# Side-chain substitutions in a minibinder against a HEPN AbiU2-like domain

Target, a HEPN AbiU2-like domain-containing protein from Methylophaga sp.: MTKSKLISDFKLLRDHCIDLRQNYNTYTQLYNEENRALLSKVAATFFSDIAEIMHRDWILQACKLMDSASTKRNGNVLENITIRLIDEQLEKTNRVSFDWFNVTELHQ

Starting minibinder, 64 residues: SPEDKRELIELIIYRLISIVFMPPPEDDEDESPEERAEKVEESNREVREMGDMPEDLLKEFLDQ

This is the structural model for those sequences.
Amino acid sequence: MTKSKLISDFKLLRDHCIDLRQNYNTYTQLYNEENRALLSKVAATFFSDIAEIMHRDWILQACKLMDSASTKRNGNVLENITIRLIDEQLEKTNRVSFDWFNVTELHQ
Amino acid sequence: SPEDKRELIELIIYRLISIVFMPPPEDDEDESPEERAEKVEESNREVREMGDMPEDLLKEFLDQ
């Protein structure tokens, strides 16, 4: 059902947005100014690599959230669960709920 | 009404964007590690609460 799929896709996207922000918060807490000095004393190269991985992953995931609603792959159109997809689905639902073909009622 | 539904769409979308991209509280050079940790915990709680509102708006949108 279209409404059921929209709700399911929305919940998945919302949870991704929440997780992405919380991952950013974890990154800022772990690598705050005071902790960076300690991490350097314990295992500088290891924690530098981890910081780079976390930063790259955040950027990649943020880009995916803002990506197009669909991707063409091997001639097939695949949906991407992104903010753009949800916006498109809400706009389509609004058009169906808004009676665009009843111009007479709009003129009264 | 069509305008009311458009406003709901905008609120839903802007809330999702805000969850991901809203800047964190400004760093204070004099804050202790404990004060910074409290700011991070508060931000995590706020993010969870922010997620509840877009779901409520979606349900309202679909019920109209």
């Amino acid at each position: 059902m279209t409404k059921s799929k929209l709700i399911s896709d929305f919940k998945l996207l919302r949870d991704h947005c929440i997780d992405l922000r919380q991952n950013y918060n974890t990154y800022t807490q772990l690598y705050n100014e005071e902790n960076r000095a300690l991490l350097s004393k314990v295992a500088a190269t290891f924690f530098s690599d981890i910081a780079e991985i976390m930063h790259r992953d955040w950027i990649l995931q943020a880009c995916k959230l803002m990506d197009s609603a669909s991707t063409k792959r091997n001639g097939n159109v695949l949906e991407n669960i992104t903010i753009r997809l949800i916006d498109e689905q809400l706009e389509k639902t609004n058009r169906v709920s808004f009676d665009w073909f009843n111009v007479t009622e709009l003129h009264q | 009404s069509p305008e009311d539904k458009r406003e709901l769409i905008e609120l839903i979308i802007y809330r999702l964007i805000s969850i991901v991209f809203m800047p964190p509280p400004e760093d204070d050079e004099d804050e202790s590690p404990e004060e910074r940790a409290e700011k991070v915990e508060e931000s995590n709680r706020e993010v969870r609460e922010m997620g509840d509102m877009p779901e409520d708006l979606l349900k309202e949108f679909l019920d109209q």

The site lay on target helices, and the binder met it with two helices joined by a loop. Binder helix 1 laid mostly hydrophobic side chains against target residues including Phe10, Cys17, Trp58, Ile83 and Leu90. Helix 2 added packing, hydrogen bonds to target Asn25 and salt bridges to target Lys11 and Arg14.

Nothing was tested in the laboratory: all structures and effects on binding are a model's predictions. Each variant was built on and compared with the baseline, the best design up to that point.

## I9F

I9F sharply reduced predicted binding. Binder Ile9, in helix 1, had packed against target Leu90, Glu91 and Asn94, but with phenylalanine there the binder could not be placed reliably. The rigid ring was probably too bulky for a space that had accommodated isoleucine. The starting design remained the baseline.

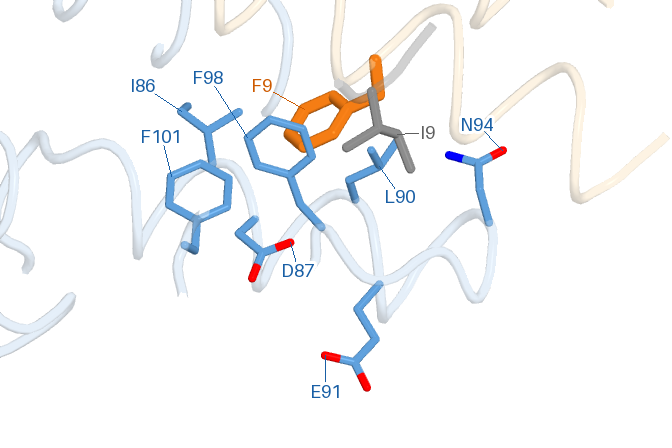
I9F near target Leu90, Glu91 and Asn94, with the old side chain gray, the new one orange and target residues blue. In every panel, a dashed line is a polar contact in that particular model; the text counts only contacts that most of the models share.

## E29P, S43N and F61Y

Together, E29P, S43N and F61Y improved predicted binding. In helix 2, binder Ser43 had hydrogen-bonded to target Asn25, and the longer asparagine reached Arg21 as well. Binder Phe61 had packed against target Leu90, Thr93 and Asn94. Tyrosine kept the Leu90 packing and added hydrogen bonds to Thr93 and the backbone of Leu90 and Asn94.

Binder loop position 29 had no lasting target contact as either residue. The added hydrogen bonds were a plausible source of the gain, though no substitution was tested alone. All three entered the baseline.

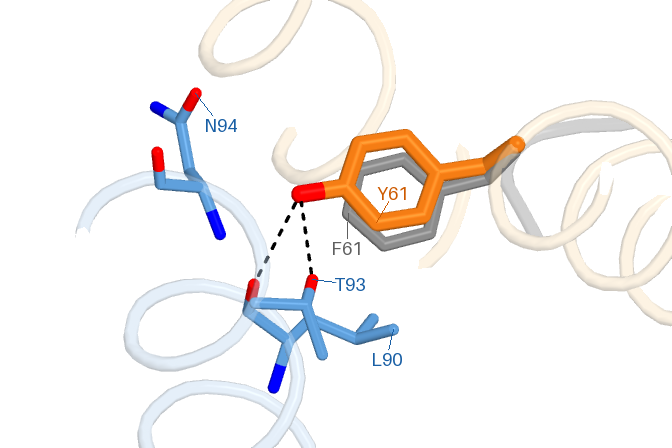
F61Y beside target Leu90, Thr93 and Asn94.

## I19R, R48H and D52R

The variant carrying I19R, R48H and D52R was far inferior by the score and was discarded. No dependable binding mode emerged. Binder Ile19 had packed on target Cys17 and Ile18, whereas binder Arg48 and Asp52 had only grazed the target. Putting a charge on that hydrophobic patch may have been costly, as may placing Arg52 near the like-charged target Arg14.

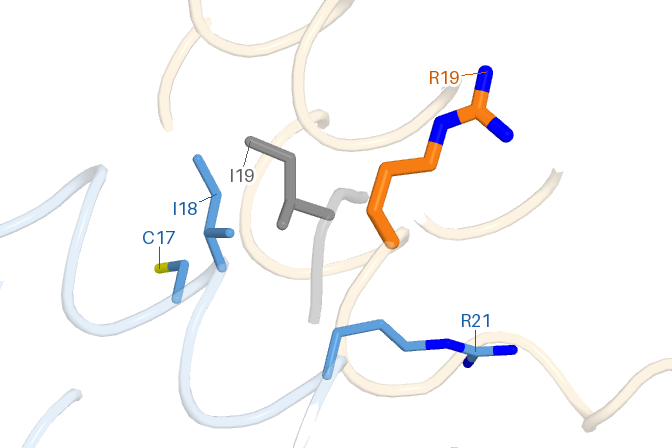
I19R with target Cys17, Ile18 and Arg21.

## I9H, L58F and Y61R

Predicted binding fell steeply with I9H, L58F and Y61R, and none was kept. Binder Arg61 held no stable contact, giving up the tyrosine's packing and hydrogen bonds. Binder Phe58 still touched target Phe10 and Leu90 but exchanged Ile7 for Leu6.

Binder His9 hydrogen-bonded to target Asp87 and touched more residues than isoleucine had, while binder Arg6 lost its salt bridges to target Asp87 and Glu91. New contacts in one place can accompany a poorer interface overall.

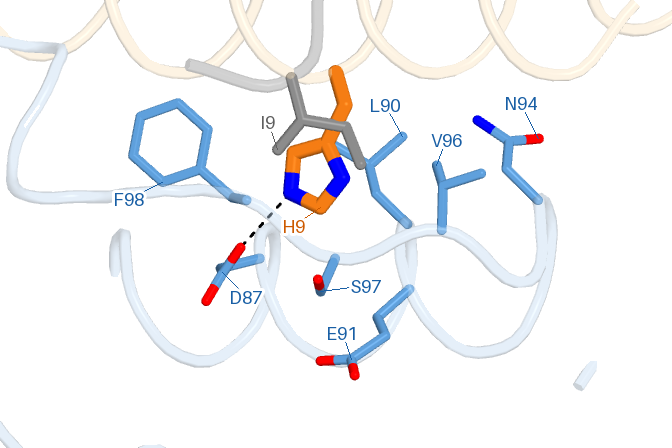
I9H among target Asp87, Leu90, Glu91, Ser97 and Phe98.

## I12L, N43D and E55N

Combining I12L, N43D and E55N reduced predicted binding, so the baseline stood. Binder Leu12 packed on target Phe10 as isoleucine had, and binder Asp43 kept the hydrogen bond to target Asn25 while forming a salt bridge with Arg21.

The clearest loss was at binder position 55, where neutral asparagine packed on target Phe10 and Arg14 but gave up the glutamate's salt bridges to Lys11 and Arg14. That may have contributed, although binder Asp52 picked up Arg14 and the three effects could not be separated.

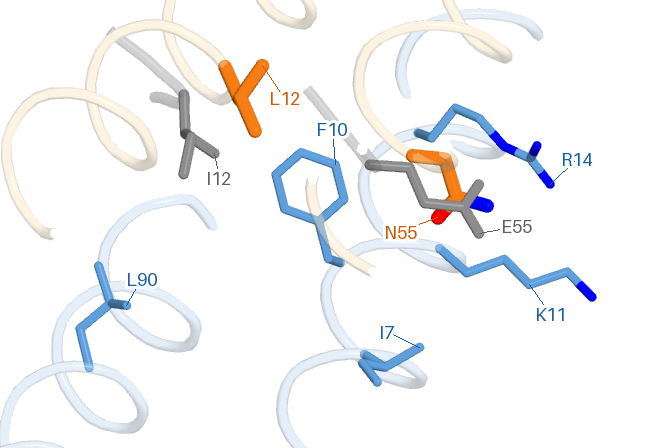
E55N and I12L near target Phe10, Lys11 and Arg14.

## P2Q, R36K and N44D

P2Q, R36K and N44D gave a variant that was inferior by the score and was set aside. Binder Pro2 had packed on target Phe98 and made a backbone hydrogen bond with Asn94. Binder Arg36 had formed a salt bridge with target Glu34, and binder Asn44 had packed on target Gln22 and hydrogen-bonded to Asn25. All three replacements merely brushed the target, leaving several possible causes.

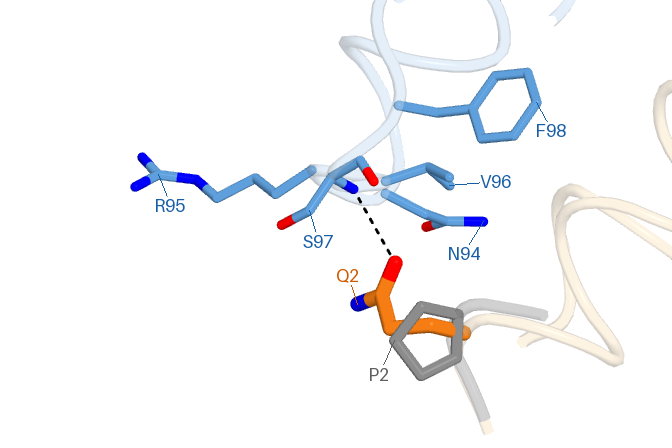
P2Q alongside target Asn94, Arg95, Val96 and Phe98.

## I19Y, R36V and V47I

With I19Y, R36V and V47I, predicted binding was greatly reduced, and the variant was dropped. Its position on the target was uncertain. Binder Val36 could not form a salt bridge to target Glu34, and Ile47 added bulk where valine had packed on target Arg21. Tyr19, like the earlier arginine, put a large side chain against target Cys17 and Ile18. Space there may have been tight, but neither replacement was isolated.

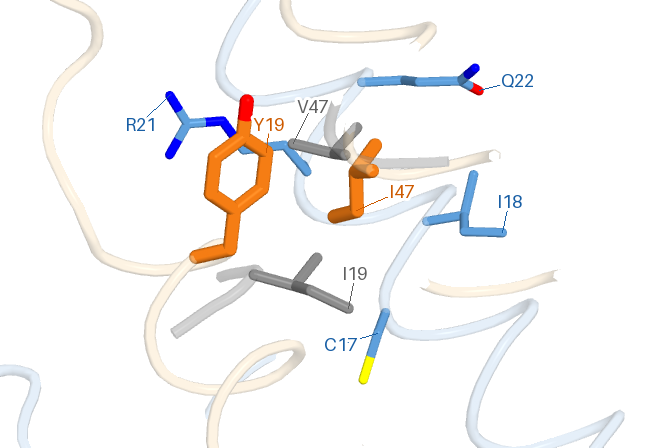
V47I and I19Y near target Cys17, Ile18, Arg21 and Gln22.

## N44D

On its own, N44D reduced predicted binding and was not retained. Aspartate resembles asparagine in shape, but it is charged and its side chain cannot donate a hydrogen bond. Binder Asp44 lost the hydrogen bond to target Asn25 and the packing on Gln22.

Nearby, binder Val40 came off target Asn25, and binder Asn43 lost its bond to target Arg21. The same losses had appeared in the earlier combination containing N44D, suggesting that this substitution contributed there too.

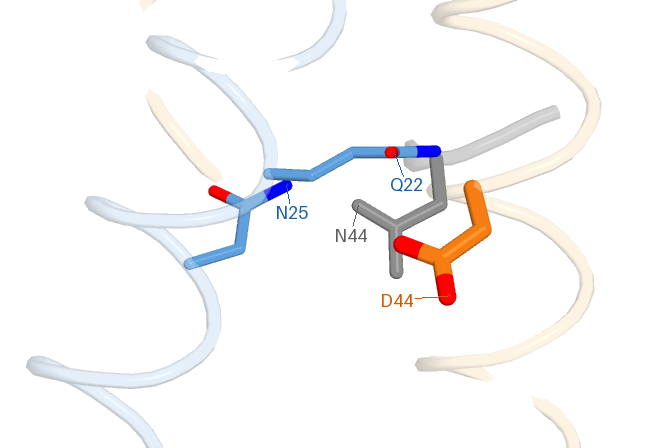
N44D facing target Gln22 and Asn25.

## N44F

N44F was inferior by the score, leaving the baseline in place. The ring preserved packing on target Gln22 but could not hydrogen-bond to Asn25, and binder Val40 and Asn43 lost the same contacts as with aspartate. Since a charged and a hydrophobic replacement behaved alike, the neutral amide of Asn44 probably helped organize this polar patch.

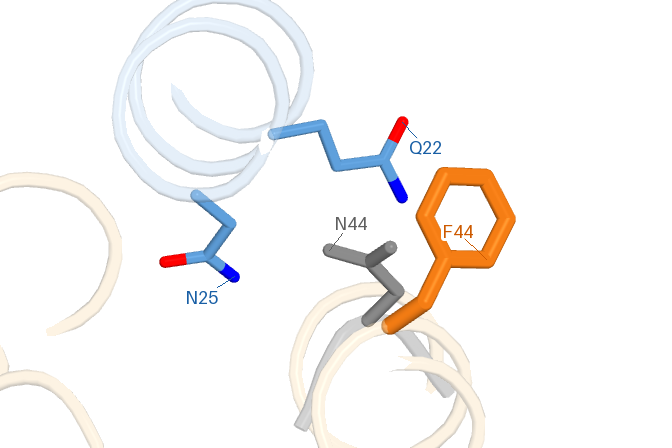
N44F facing target Gln22 and Asn25.

## P54A

The single substitution P54A improved predicted binding. Both proline and alanine at this helix 2 position packed on target Phe10. Elsewhere, binder Ile9 gained packing on target Glu91 and binder Tyr61 on target Thr93, while binder Arg6 lost both salt bridges and binder Leu58 lost target Leu90.

These mixed changes did not explain the gain. Alanine restores a backbone NH and generally suits helices, so it may have let helix 2 settle better. Ala54 joined the baseline.

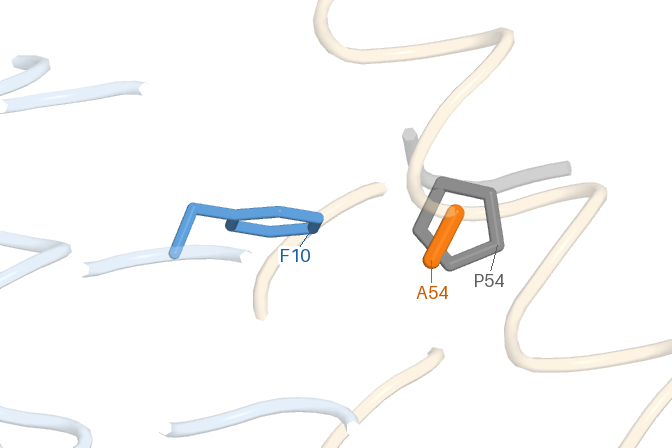
P54A against target Phe10.

## M22Y, Y61E and L62E

A large drop in predicted binding followed M22Y, Y61E and L62E, and none was carried forward. The model found no convincing arrangement of the complex. Binder Tyr61 had packed on target Leu90 and Thr93, and binder Leu62 on target Lys3 and Ile7. Adjacent glutamates would have replaced much of that hydrophobic surface with charge. Tyr22 might also have disturbed the binder loop, whose backbone had bonded to target Arg21.

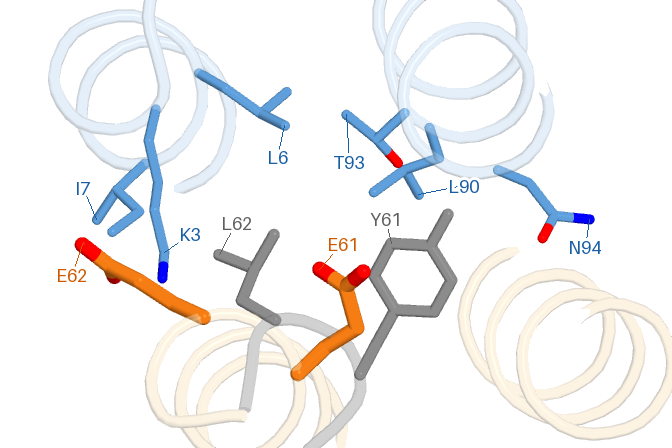
Y61E and L62E, overlaid on the baseline's pose, near target Lys3, Ile7, Leu90 and Thr93.

## P2Q, M22G and E55M

P2Q, M22G and E55M left predicted binding essentially unchanged, and the baseline stayed. Binder Gln2 again lost the proline's contacts. Binder Gly22 kept the hydrogen bond to target Arg21, which used the backbone and needed no side chain.

Binder Met55 traded its predecessor's salt bridges for packing on target Phe10 and Lys11, while binder Asp52 paired with target Arg14. The charge at position 55 was thus dispensable in this combination, perhaps because methionine packed well enough to compensate.

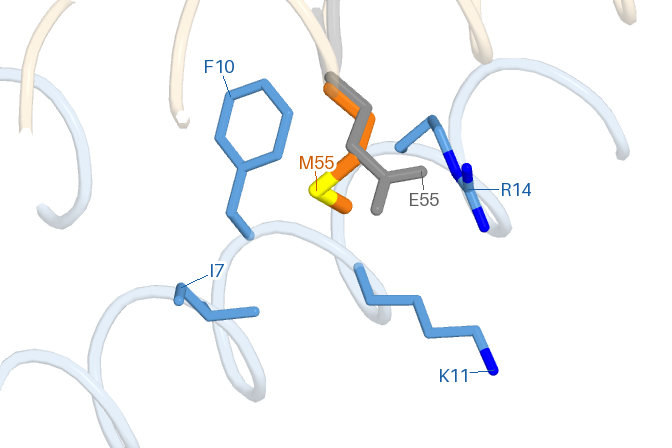
E55M near target Phe10, Lys11 and Arg14.

## I13S, S18Y and V40H

By the score, the variant with I13S, S18Y and V40H was markedly inferior and was rejected. It had no well-defined placement. Binder Ile13 had packed on target Ile83 and Asp87, a role for which serine was probably too small and polar. Larger rings also replaced binder Ser18, at the fringe near target Arg21, and binder Val40, which had rested on target Asn25 and Gln29. Any of the three could have contributed.

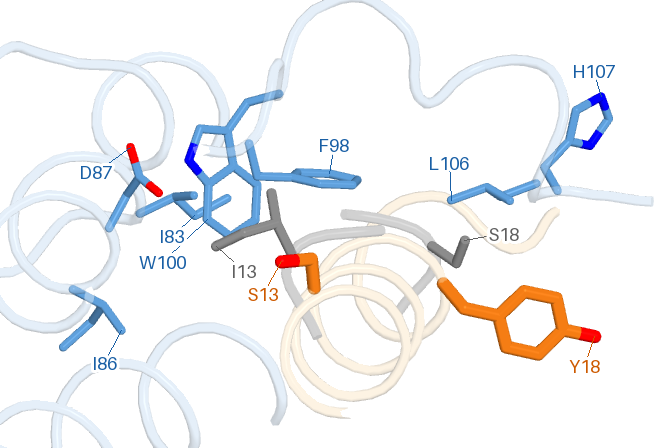
I13S and S18Y, with target residues including Ile83, Ile86 and Asp87.

## S18E

Predicted binding was about the same with S18E, which was not adopted. Like serine, binder Glu18 made only glancing contact with target Arg21, and no salt bridge formed between them. Binder Arg6 regained its pairing with target Glu91, without evident benefit. An opposite charge nearby did not guarantee an interaction.

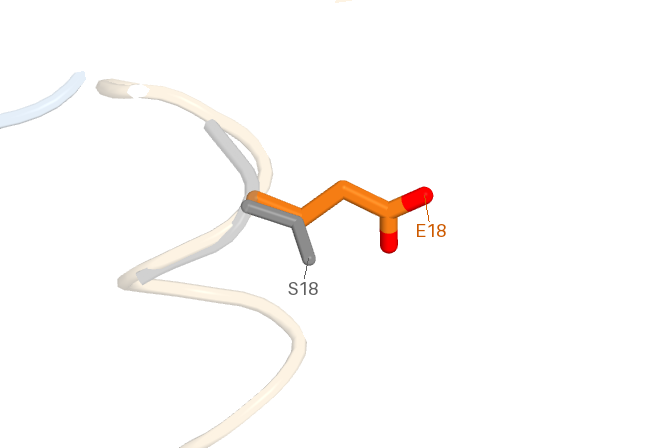
S18E, with no target residue close enough to be drawn.

## I13L, M22G and E42A

I13L, M22G and E42A together were superior by the score. Binder Leu13 kept the contacts with target Ile83 and Asp87 and also reached Ile86. Binder Ile17 gained packing on target Ile83, and binder Arg6 recovered both salt bridges, although Ile9 and Tyr61 each shed some packing.

Binder Gly22 preserved the backbone bond to target Arg21, and position 42 had no persistent contact before or after. Leucine's different branching may have fitted the hydrophobic patch better, but the gain belonged to the set, and all three entered the baseline.

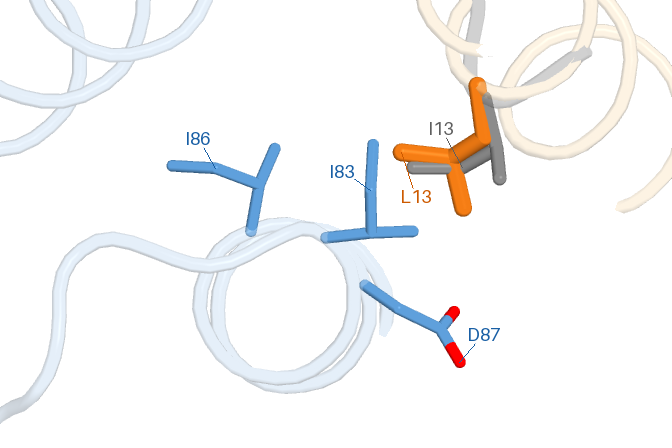
I13L against target Ile83, Ile86 and Asp87.

## I9Y, L16E and L62I

Introducing I9Y, L16E and L62I reduced predicted binding, and the variant was not kept. The binder shifted on the target. Its Tyr9 packed on target Phe10 instead of Leu90, and its Pro2 and Lys5 lost target Asn94. Binder Leu16 had packed among target Phe10, Leu13, Arg14 and Ile83, whereas glutamate only skimmed Arg14 and Cys17.

Binder Ile62 packed on target Lys3, Leu6 and Ile7 but lost the backbone bond to Lys3. Another ring at position 9 and a charge at hydrophobic position 16 were the likelier causes of the decline.

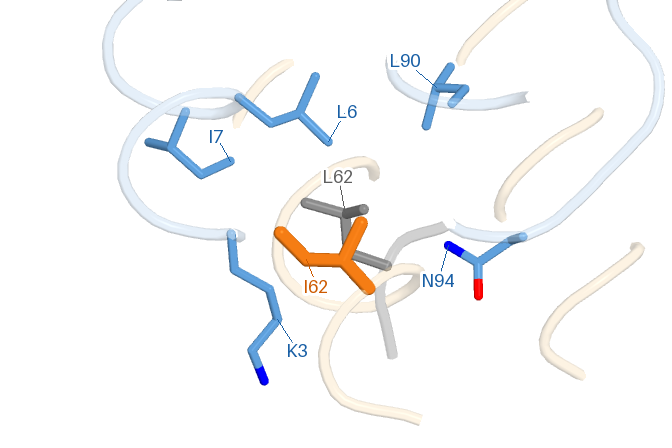
L62I near target Lys3, Leu6 and Ile7.

## I9A

I9A made no appreciable difference to predicted binding, so isoleucine stayed. Binder Ala9 still packed on target Leu90, and binder Leu13 exchanged target Ile83 for Leu90. Every variant with a ring at position 9 had fared worse, so this position seemed to tolerate shrinking better than added bulk.

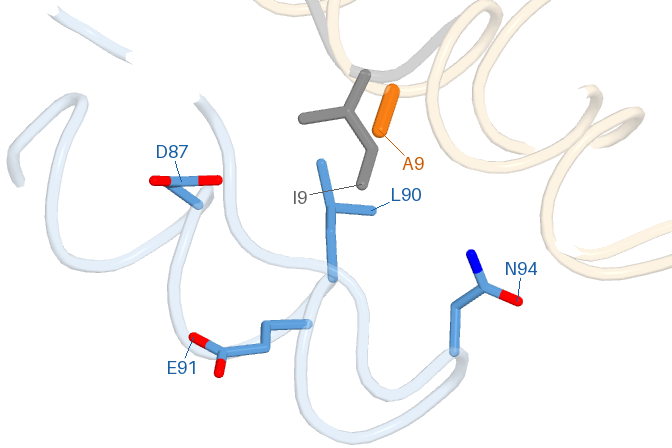
I9A beside target Asp87, Leu90, Glu91 and Asn94.

## The resulting design

The best design carried I13L, M22G, E29P, E42A, S43N, P54A and F61Y. Its interface was modelled with confidence, and its predicted binding was greatly improved over the start.

Final sequence: SPEDKRELIELILYRLISIVFGPPPEDDPDESPEERAEKVEANNREVREMGDMAEDLLKEYLDQ

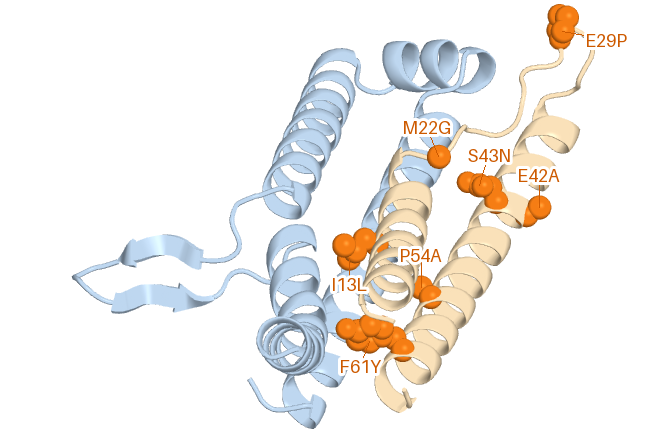
The final complex, with the target pale blue, the binder pale orange and side chains that differ from the start as orange spheres.

## What this target wants from a binder

The predictions favored a mainly aliphatic face on binder helix 1: Ile12, Leu13 and Leu16 over target Phe10, Ile83 and Ile86, and Ile19 and Val20 around target Cys17. Binder Phe21, never varied, covered target Trp58 and Ala62. Position 9, against target Leu90, accepted isoleucine or alanine.

On helix 2, they favored Ala54 against target Phe10 and a neutral amide at position 44 for target Gln22 and Asn25. The best design also placed Leu58 and Leu62 on target Ile7, with Asn43 and Tyr61 supplying hydrogen bonds, although these residues were only varied in combinations. Binder Arg6 and Glu55 made salt bridges that did not consistently track the outcome, and loop position 22 reached target Arg21 even as glycine.

The predictions argued most directly against phenylalanine at binder position 9 and against aspartate or phenylalanine at 44. With less certainty, they disfavored other rings at 9, serine at 13, large residues at 19, and charges at the packing positions 16, 61 and 62.